Q: What is the target, and where does the antibody meet it?

A: It is a glutaredoxin domain-containing protein. The site is mostly loops, with an adjoining helical surface, and mixes charged, polar and hydrophobic side chains.

Q: Here is the target sequence: MKVEIYGKENCPHCKNAVQLCEMRGLEYYYYDVSDQETGMELITELTNRIGTRPKSVPQIFIDNQHVGGYTQFHCALDAARNM

And here is the starting antibody Fv: VH: QVQLVQSGAEVKKPGASVKVSCKASGYTLTDYKIHWVRQAPGQGLEWMGYIDPYNGKTKYNEKFRGKATMTSDTSASTAYMELSSLRSDDTAVYYCARFDILIWVLDYWGQGTTVTVSS VL: DIVMTQSPSTLSASVGDRVTITCKASQDVRILLAWYQQKPGKAPKLLISDATSLQSGVPSRFSGSGSGTEFTLTISSLQPDDFATYFCQQLYGLPYTFGQGTKLEIK

Here is the predicted structure of the unmutated complex.
């Protein structure tokens, strides 16, 4: 299971998503879209992956599938446990 | 409603300094970077740099390094830019503007602060 | 620094005219270009982000096009409120440079 998190600094839900990955021992990658020199490429990439300009962060993927934000991520992990 | 309200016009003599304020309302200051742009009389717009109010980090256009100092006060919801060792060619209107990373642009601008440097 | 060159510098037009303003970048800036309108004594106002994306509250007679090094702002039917100075800005590389401006005047 590979988790990708598009997030920024000063984002409680972004921090919660990272913390959840660490607590569950998940492989994850964090992309900081607020970096003024590289963030434009990341936002462009994210827009292409979800098919629309994001209106919020975090935006989270599990195994290349867009899950949504933190709440959706937490729900997806819980659903996988119950299956 | 997002609003950036800047301090009033300043008249200064050469060698003095000035501190321009930019008070944010309608959003949390630390959620967005604040950029500064100047416009000399009858001239175009010139990007000066930014501050990230969340962590205090700054980036300056090299042209203004040593001239401008950008700071912020989260408790006052206010960003500041200080200009030192003023010269007559520092006479300009100075704007603050908010940077939105999701659309990658300066979306809201302050009304501008006129700084006039004359002997 | 990436140089942004606007043309024309001044444009005279009448109400109802279609007007076109161009902006050229000295290197590829992808789609990372904004257009601003500035009226005398006022701050710039964002019209268009990402070269083509119209900002909320901006009249639909404004449109943007282009990518890479050439960009165009078009006003399809000029209104009295549209007489102003227009600036492009590239947001691809620091410092985020502006074009020199295009002043749109009543004929």
């Amino acid at each position: 299971m590979k988790v990708e998190i598009y997030g920024k600094e000063n984002c409680p839900h972004c921090k919660n998503a990272v913390q959840l990955c660490e607590m569950r021992g998940l492989e994850y990658y964090y992309y900081d879209v607020s970096d003024q020199e590289t963030g434009m490429e990341l936002i462009t990439e994210l827009t292409n992956r979800i098919g629309t300009r994001p209106k919020s962060v975090p935006q989270i993927f599990i195994d290349n599938q867009h899950v949504g934000g933190y709440t959706q991520f937490h729900c997806a992990l819980d659903a996988a446990r119950n299956m | 409603q997002v609003q950036l309200v800047q301090s009033g016009a300043e008249v200064k003599k050469p060698g003095a300094s000035v501190k321009v304020s930019c008070k944010a309302s309608g959003y949390t200051l630390t959620d967005y970077k604040i950029h500064w742009v100047r416009q000399a009389p009858g001239q175009g717009l010139e990007w000066m740099g930014y501050i990230d109010p969340y962590n205090g980090k700054t980036k300056y256009n090299e042209k203004f390094r040593g001239k401008a100092t950008m700071t912020s006060d989260t408790s006052a919801s206010t960003a500041y830019m200080e200009l030192s060792s003023l010269r007559s060619d520092d006479t300009a209107v100075y704007y603050c503007a908010r940077f939105d990373i999701l659309i990658w642009v300066l979306d809201y601008w302050g009304q501008g602060t006129t700084v006039t440097v004359s002997s | 620094d990436i140089v942004m060159t606007q043309s024309p510098s001044t444009l005279s037009a009448s109400v109802g005219d279609r007007v076109t303003i161009t902006c050229k970048a000295s290197q590829d800036v992808r789609i990372l270009l904004a257009w601003y309108q500035q009226k005398p004594g006022k701050a710039p106002k964002l019209l268009i982000s990402d070269a083509t994306s119209l900002q909320s509250g901006v009249p639909s007679r404004f449109s943007g096009s282009g990518s890479g090094t050439e960009f165009t702002l078009t006003i399809s039917s000029l209104q009295p409120d549209d007489f102003a100075t227009y600036f492009c800005q590239q947001l691809y590389g620091l410092p985020y440079t502006f074009g020199q401006g295009t002043k749109l005047e009543i004929k």

How should I read the comparisons?

A: The structures and the changes in binding all come from computation, not laboratory measurement. H: and L: mark the antibody's heavy and light chains, each numbered sequentially, and target residues have no prefix. Each candidate is compared with the parent sequence, meaning the best design up to that point.

Q: What happens with arginine in place of H:Tyr50, methionine in place of H:Tyr54 and phenylalanine in place of L:Tyr96?

A: This candidate is predicted to bind far worse. In the parent sequence, H:Tyr50 in CDR-H2 and L:Tyr96 in CDR-L3 rest against Gln36, while H:Tyr54 covers Glu9 and Asn10. L:Tyr96 also hydrogen-bonds to Gln36, and phenylalanine lacks the necessary hydroxyl. The candidate cannot be placed reliably on the target, so its own contacts are unknown.

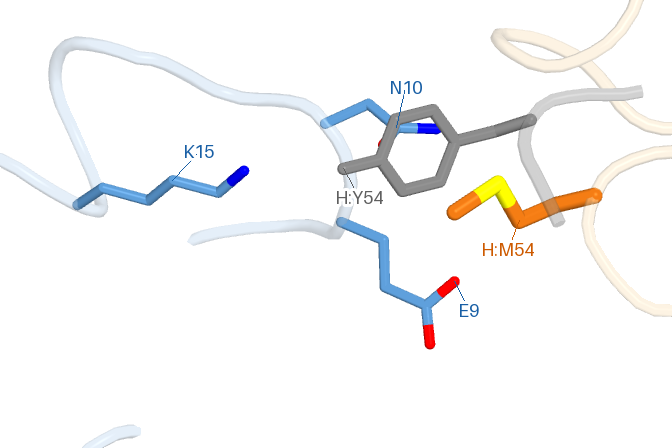
Methionine in place of H:Tyr54 near Glu9, Asn10 and Lys15, with the old side chain gray, the new one orange and target residues blue. In every panel, a dashed line is a polar contact in that particular model; the text goes by what most predictions agree on, which may be fewer bonds.

Q: And lysine in place of L:Ser53?

A: Predicted binding is greatly reduced, and the modelled complex is uncertain. This CDR-L2 serine has no consistent contact with the target, so the contacts do not explain the loss.

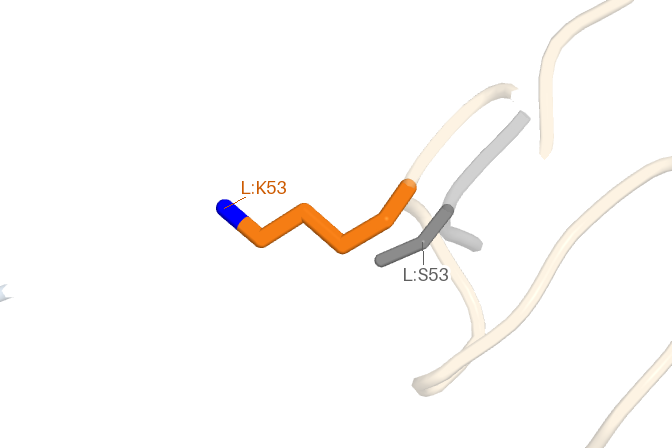
Lysine in place of L:Ser53, with no target residue near enough to show.

Q: What about tyrosine in place of H:Asn55, tryptophan in place of H:Leu102 and valine in place of H:Trp104?

A: Together they are predicted to diminish binding sharply, leaving no dependable arrangement to inspect. In the parent sequence, H:Asn55 hydrogen-bonds to Glu9. In CDR-H3, H:Leu102 lies against Lys55 and Ser56 and bonds to Arg53 through its backbone, while H:Trp104 spans Gln36, Gly39 and Met40. Redistributing that loop's bulk may spoil its fit.

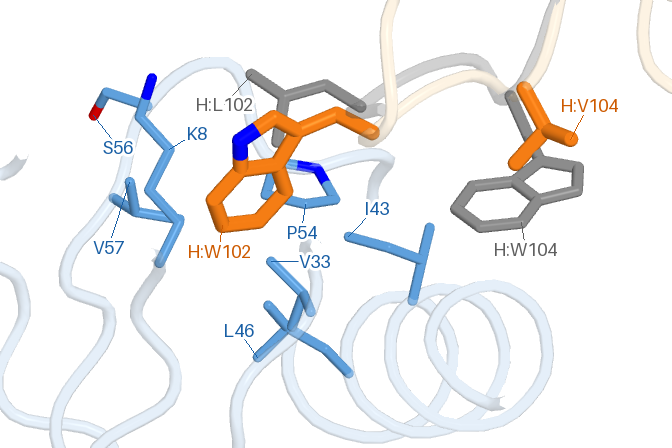
Tryptophan in place of H:Leu102 and valine in place of H:Trp104, overlaid on the parent's pose, with target residues including Val33, Ile43 and Ser56.

Q: How do glutamine in place of H:Thr30, aspartate in place of H:His35 and histidine in place of L:Tyr96 fare?

A: The candidate is predicted to bind much worse. Beforehand, the backbone of H:Thr30 in CDR-H1 bonds to Asn10, H:His35 grazes Gln36, and L:Tyr96 bonds to that same glutamine. Disturbing Gln36's surroundings is a plausible cause, but the new geometry is too uncertain to tell.

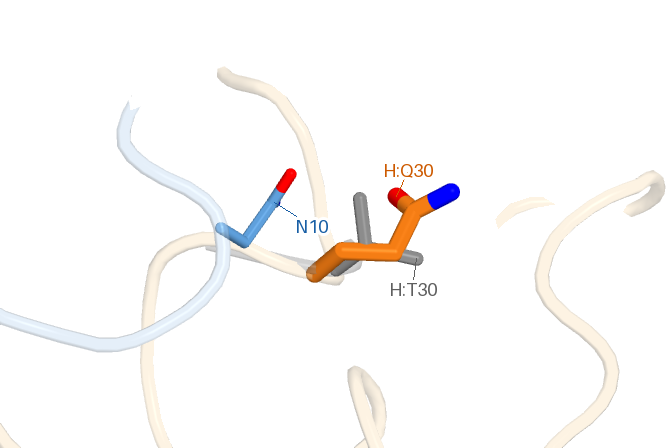
Glutamine in place of H:Thr30, beside Asn10.

Q: What follows from glutamine in place of H:Tyr50, tryptophan in place of H:Tyr54 and valine in place of H:Ile103?

A: Predicted binding falls steeply. The mutations replace the rings lying on Gln36, Glu9 and Asn10, and shorten a CDR-H3 residue that only brushes Arg53. Without a trustworthy structure, the change responsible is unclear.

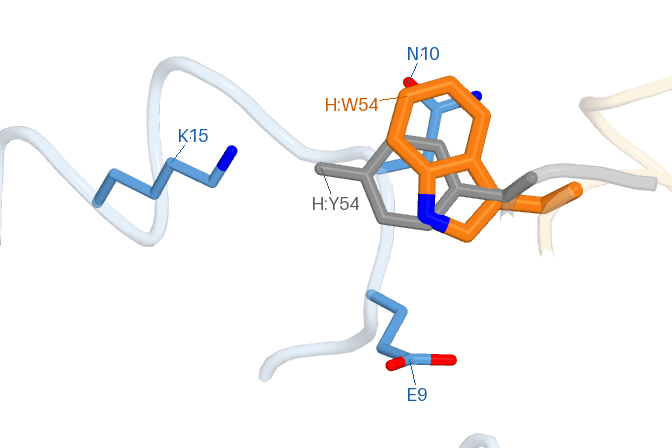
Tryptophan in place of H:Tyr54, near Glu9, Asn10 and Lys15.

Q: And leucine in place of H:Phe99?

A: That alone is predicted to diminish binding greatly. This CDR-H3 ring presses against Gln36, and the smaller, branched leucine may be a poor substitute for its flat face. That is an inference, since the candidate's position on the target is unresolved.

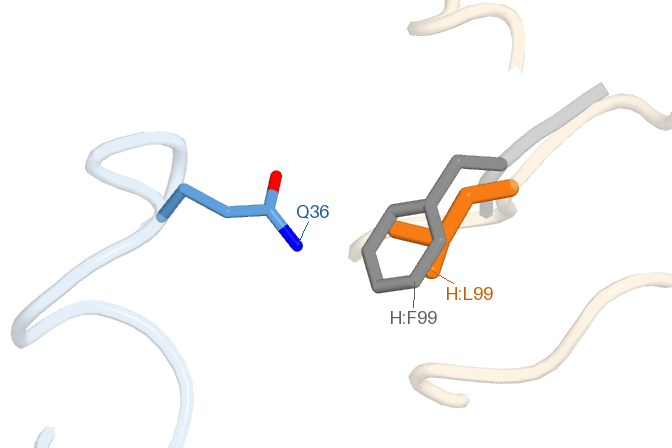
Leucine in place of H:Phe99, beside Gln36.

Q: What about asparagine in place of H:Tyr50, tyrosine in place of H:Lys59 and histidine in place of H:Phe99?

A: Predicted binding is essentially unchanged, and the parent sequence stays. H:Asn50 hydrogen-bonds to Gln36 where tyrosine offers packing. H:Tyr59 gives up lysine's salt bridge to Glu37 and only skims Gln36. H:His99 makes no lasting contact, and Gln36 also loses its bond to H:Lys33 and its packing with H:Trp104. The new hydrogen bond may offset these losses, and H:Phe99 appears dispensable in this combination.

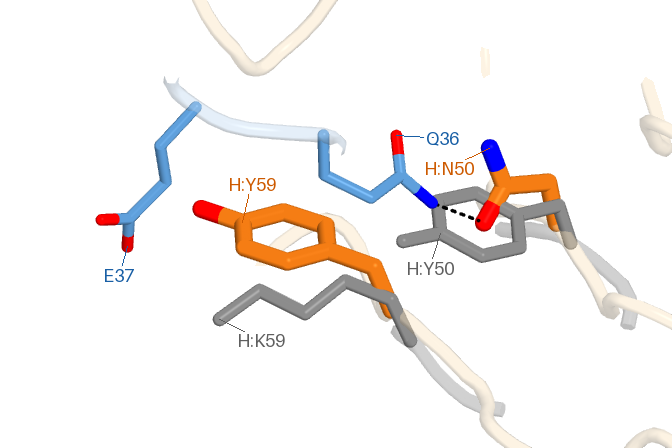
Tyrosine in place of H:Lys59 and asparagine in place of H:Tyr50, with Gln36 and Glu37.

Q: Suppose there is lysine in place of both L:Leu32 and L:Tyr96?

A: That candidate is predicted to bind far worse and has no well-defined placement. L:Leu32 in CDR-L1 normally sits against Met40, and L:Tyr96 against Gln36. Burying charges at these packed positions is probably costly.

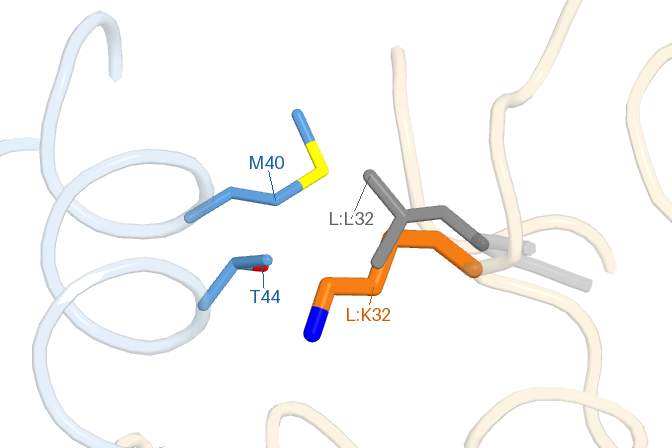
Lysine in place of L:Leu32, near Met40 and Thr44.

Q: How about glutamine in place of H:Ile101 and phenylalanine in place of L:Leu32?

A: The pair is predicted to boost binding, and both mutations enter the parent sequence. In CDR-H3, isoleucine touches Lys8, Val33 and Ser34, whereas glutamine keeps only Ser34. L:Phe32 preserves the Met40 contact, and aromatic rings pair well with methionine's sulfur. The ring may therefore supply the gain, though neither mutation is seen alone.

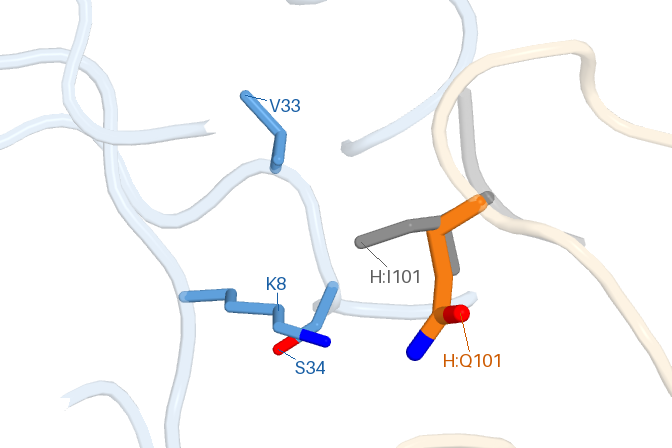
Glutamine in place of H:Ile101, with Lys8, Val33 and Ser34.

Q: What happens with phenylalanine in place of H:Leu29, phenylalanine in place of H:Gln101 and proline in place of H:Ile103?

A: Predicted binding is improved, making this the parent sequence. H:Phe101 reaches beyond Ser34 to Lys8, Val33 and Val57, whose hydrocarbon surfaces should suit a ring. H:Pro103 trades packing against Arg53 for a backbone hydrogen bond to it. Neither residue at H:29, in CDR-H1, steadily touches the target.

Elsewhere, H:His35 gains a bond to Gln36, H:Leu102 meets Ile43 and H:Trp104 meets Ser34, while the backbone bonds from H:Asp31 to Lys8 and from H:Leu102 to Arg53 disappear. Broader packing at H:101 is a plausible contributor, but the credit belongs to the combination.

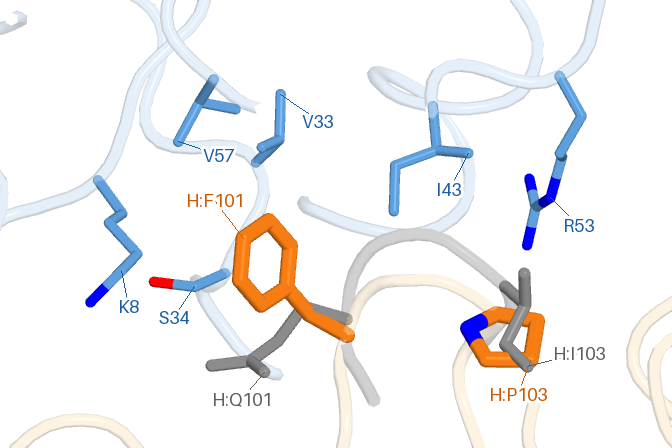
Phenylalanine in place of H:Gln101 and proline in place of H:Ile103, with Lys8, Val33, Ser34, Ile43, Arg53 and Val57.

Q: And isoleucine in place of H:Pro103?

A: This candidate is predicted to bind better and becomes the parent sequence. The restored isoleucine hardly reaches Arg53, but H:Leu102 recovers its backbone bond to that arginine, and H:Asp31 forms a salt bridge with Lys8. Those gains seem to outweigh the lost packing of H:Leu102 against Ile43 and of H:Trp104 against Ser34 and Ile43. The previous gain thus probably comes despite proline, which restricts the backbone.

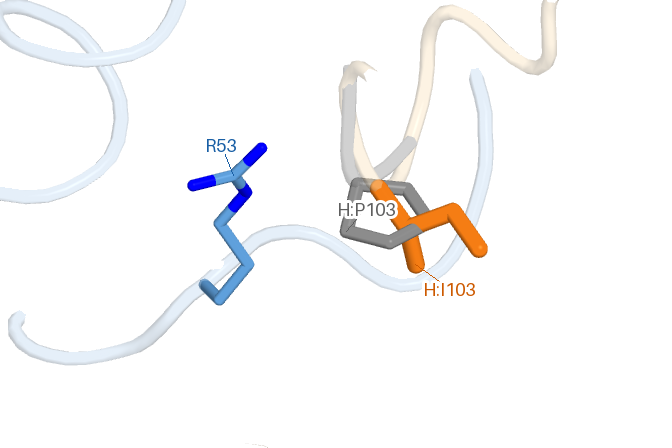
Isoleucine in place of H:Pro103, beside Arg53.

Q: What does glutamate in place of L:Asp50 do?

A: It is predicted to diminish binding. Either acid at this CDR-L2 position forms a salt bridge with Arg53. With glutamate, however, Arg53 lies against H:Ile103 and loses its bond to the H:Leu102 backbone. The extra methylene may hold the arginine in a less useful position.

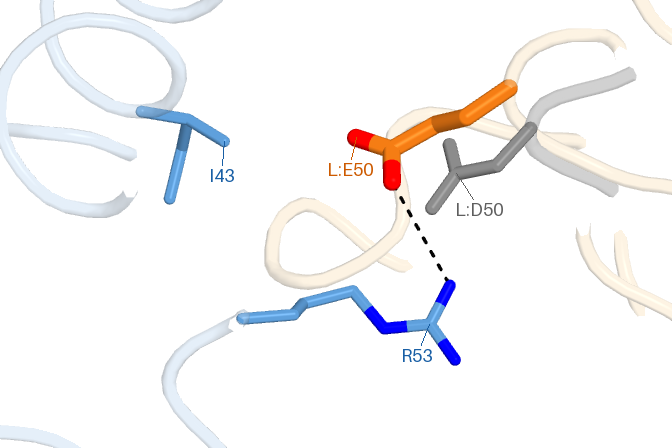
Glutamate in place of L:Asp50, with Ile43 and Arg53.

Q: What about asparagine in place of H:Tyr50 and leucine in place of H:Trp104?

A: Predicted binding is sharply reduced, and no clear binding mode emerges. Both original rings contact Gln36, and the tryptophan also covers Gly39 and Met40. Because H:Asn50 is tolerated in an earlier combination, suspicion falls on losing the tryptophan, although the surrounding sequence differs.

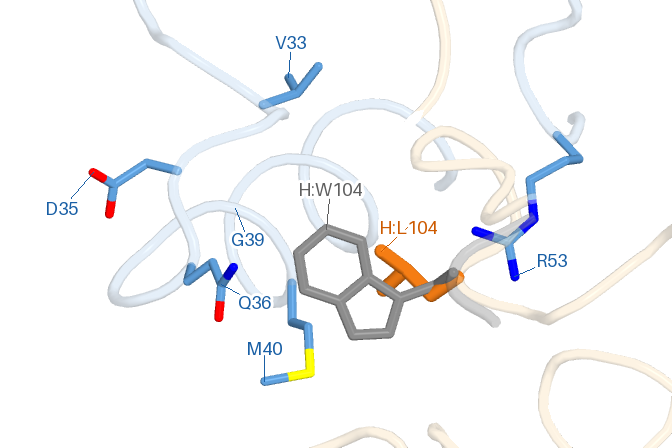
Leucine in place of H:Trp104, with target residues including Gln36, Gly39 and Met40.

Q: And threonine in place of H:Asn55, isoleucine in place of H:Phe101 and phenylalanine in place of H:Trp104?

A: The result is predicted to bind much worse. Its contacts cannot be read with confidence, but the mutations put the Glu9 hydrogen bond at risk and shrink the side chains covering Val33, Val57 and Met40. Keeping an aromatic ring at H:104 is not enough in this combination.

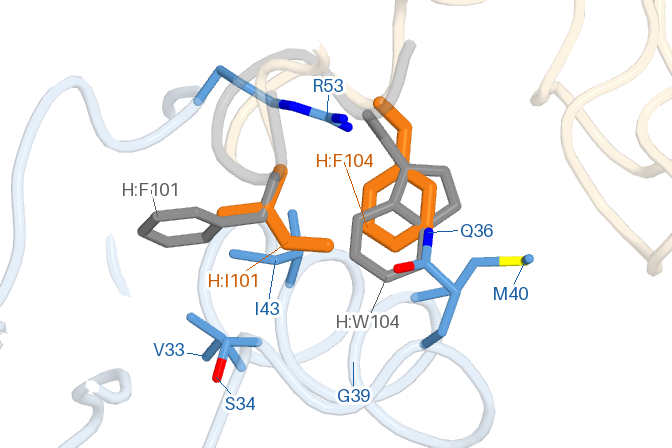
Phenylalanine in place of H:Trp104 and isoleucine in place of H:Phe101, with target residues including Val33, Ser34, Gln36 and Met40.

Q: How do tyrosine in place of H:His35, arginine in place of H:Tyr54 and methionine in place of L:Tyr92 fare?

A: They are predicted to diminish binding greatly, despite some attractive contacts. H:Tyr35 hydrogen-bonds to Gln36 where histidine simply rests against it, and H:Arg54 keeps the packing with Glu9 and Asn10 while adding a salt bridge to Glu9. In CDR-L3, L:Met92 still meets Met40 but drops tyrosine's hydrogen bond to Glu41. The H:Asn55 bond to Glu9 and the H:Lys59 bridge to Glu37 also vanish. These losses may outweigh the gains, even with H:Asp52 no longer close to the like charge of Glu9.

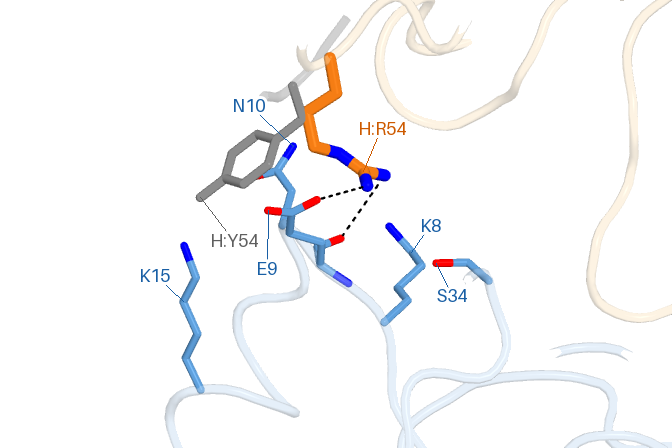
Arginine in place of H:Tyr54, with target residues including Lys8, Glu9 and Asn10.

Q: What about serine in place of H:Phe101?

A: Predicted binding is reduced. Serine touches Ser34 but cannot cover Lys8, Val33 or Val57. The H:Asp31 salt bridge to Lys8 goes too, as does the bond from L:Tyr96 to the Gln36 backbone. This single mutation suggests that the ring contributes packing and may support other contacts.

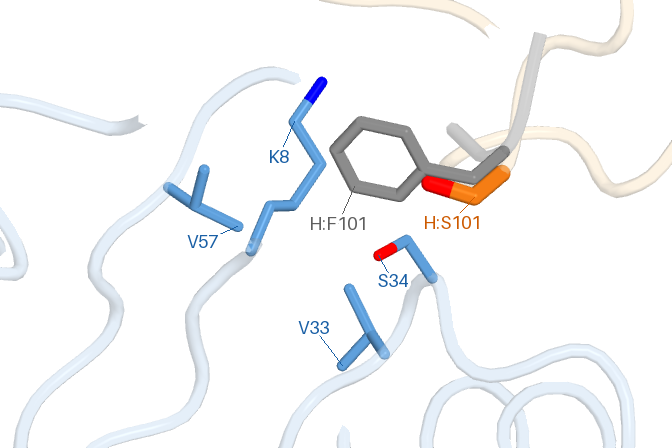
Serine in place of H:Phe101, with Lys8, Val33, Ser34 and Val57.

Q: And threonine in place of H:Phe99 with aspartate in place of L:Ile31?

A: This candidate is predicted to bind far worse, with no reliable fit to examine. It removes a ring from Gln36 and adds charge in CDR-L1, where isoleucine only grazes Arg53. The loss echoes that with leucine at H:99, though the aspartate may also contribute.

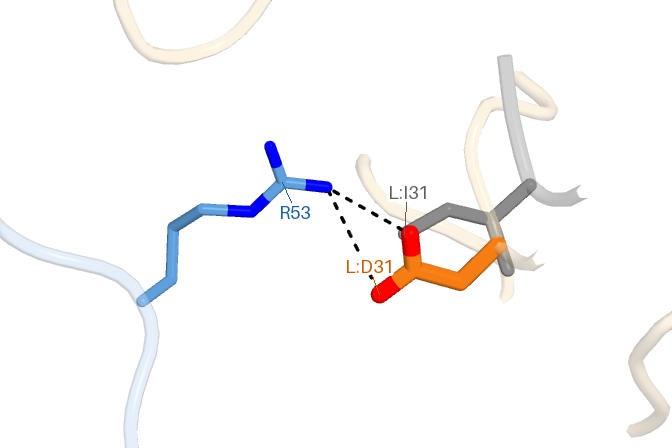
Aspartate in place of L:Ile31, near Arg53.

Q: Which design ranks highest overall?

A: It is the candidate with H:Ile103 restored: VH: QVQLVQSGAEVKKPGASVKVSCKASGYTFTDYKIHWVRQAPGQGLEWMGYIDPYNGKTKYNEKFRGKATMTSDTSASTAYMELSSLRSDDTAVYYCARFDFLIWVLDYWGQGTTVTVSS VL: DIVMTQSPSTLSASVGDRVTITCKASQDVRIFLAWYQQKPGKAPKLLISDATSLQSGVPSRFSGSGSGTEFTLTISSLQPDDFATYFCQQLYGLPYTFGQGTKLEIK

Relative to the start, it carries phenylalanine in place of each of H:Leu29, H:Ile101 and L:Leu32. It is predicted to bind far better than the starting design, with moderate confidence in the modelled interface.

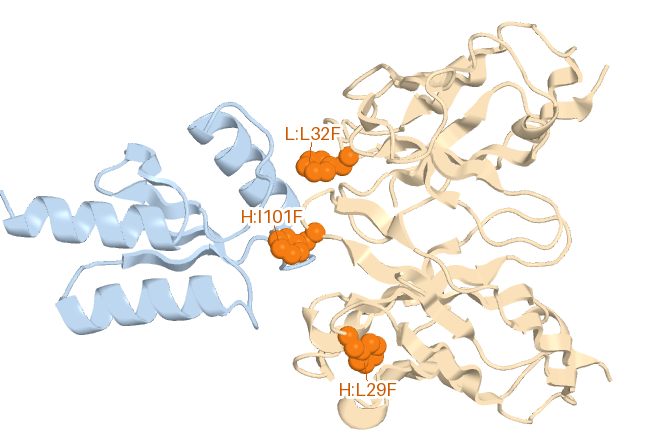
The whole final complex, with the target pale blue, the binder pale orange and side chains that differ from the start as orange spheres.

Q: So what does this target want from a binder?

A: The predictions favor broad aromatic packing: H:Phe101 over Lys8, Val33, Ser34 and Val57, and H:Trp104, L:Phe32 and L:Tyr92 around Met40. Gln36 is enclosed by H:His35, H:Tyr50, H:Phe99, H:Trp104 and the hydrogen-bonding L:Tyr96, although one more polar arrangement does about as well. Single mutations support the rings at H:99 and H:101, while evidence for the others comes from combinations.

Around this core, the predictions favor well-placed polar partners: L:Asp50 and the H:Leu102 backbone for Arg53, H:Asp31 for Lys8 and Asn10, and H:Asn55 beside the H:Tyr54 ring for Glu9. They disfavor proline at H:103, serine at H:101, a longer acid at L:50 and lysine at L:53, along with combinations that shrink H:Trp104 or put charges against Gln36 and Met40.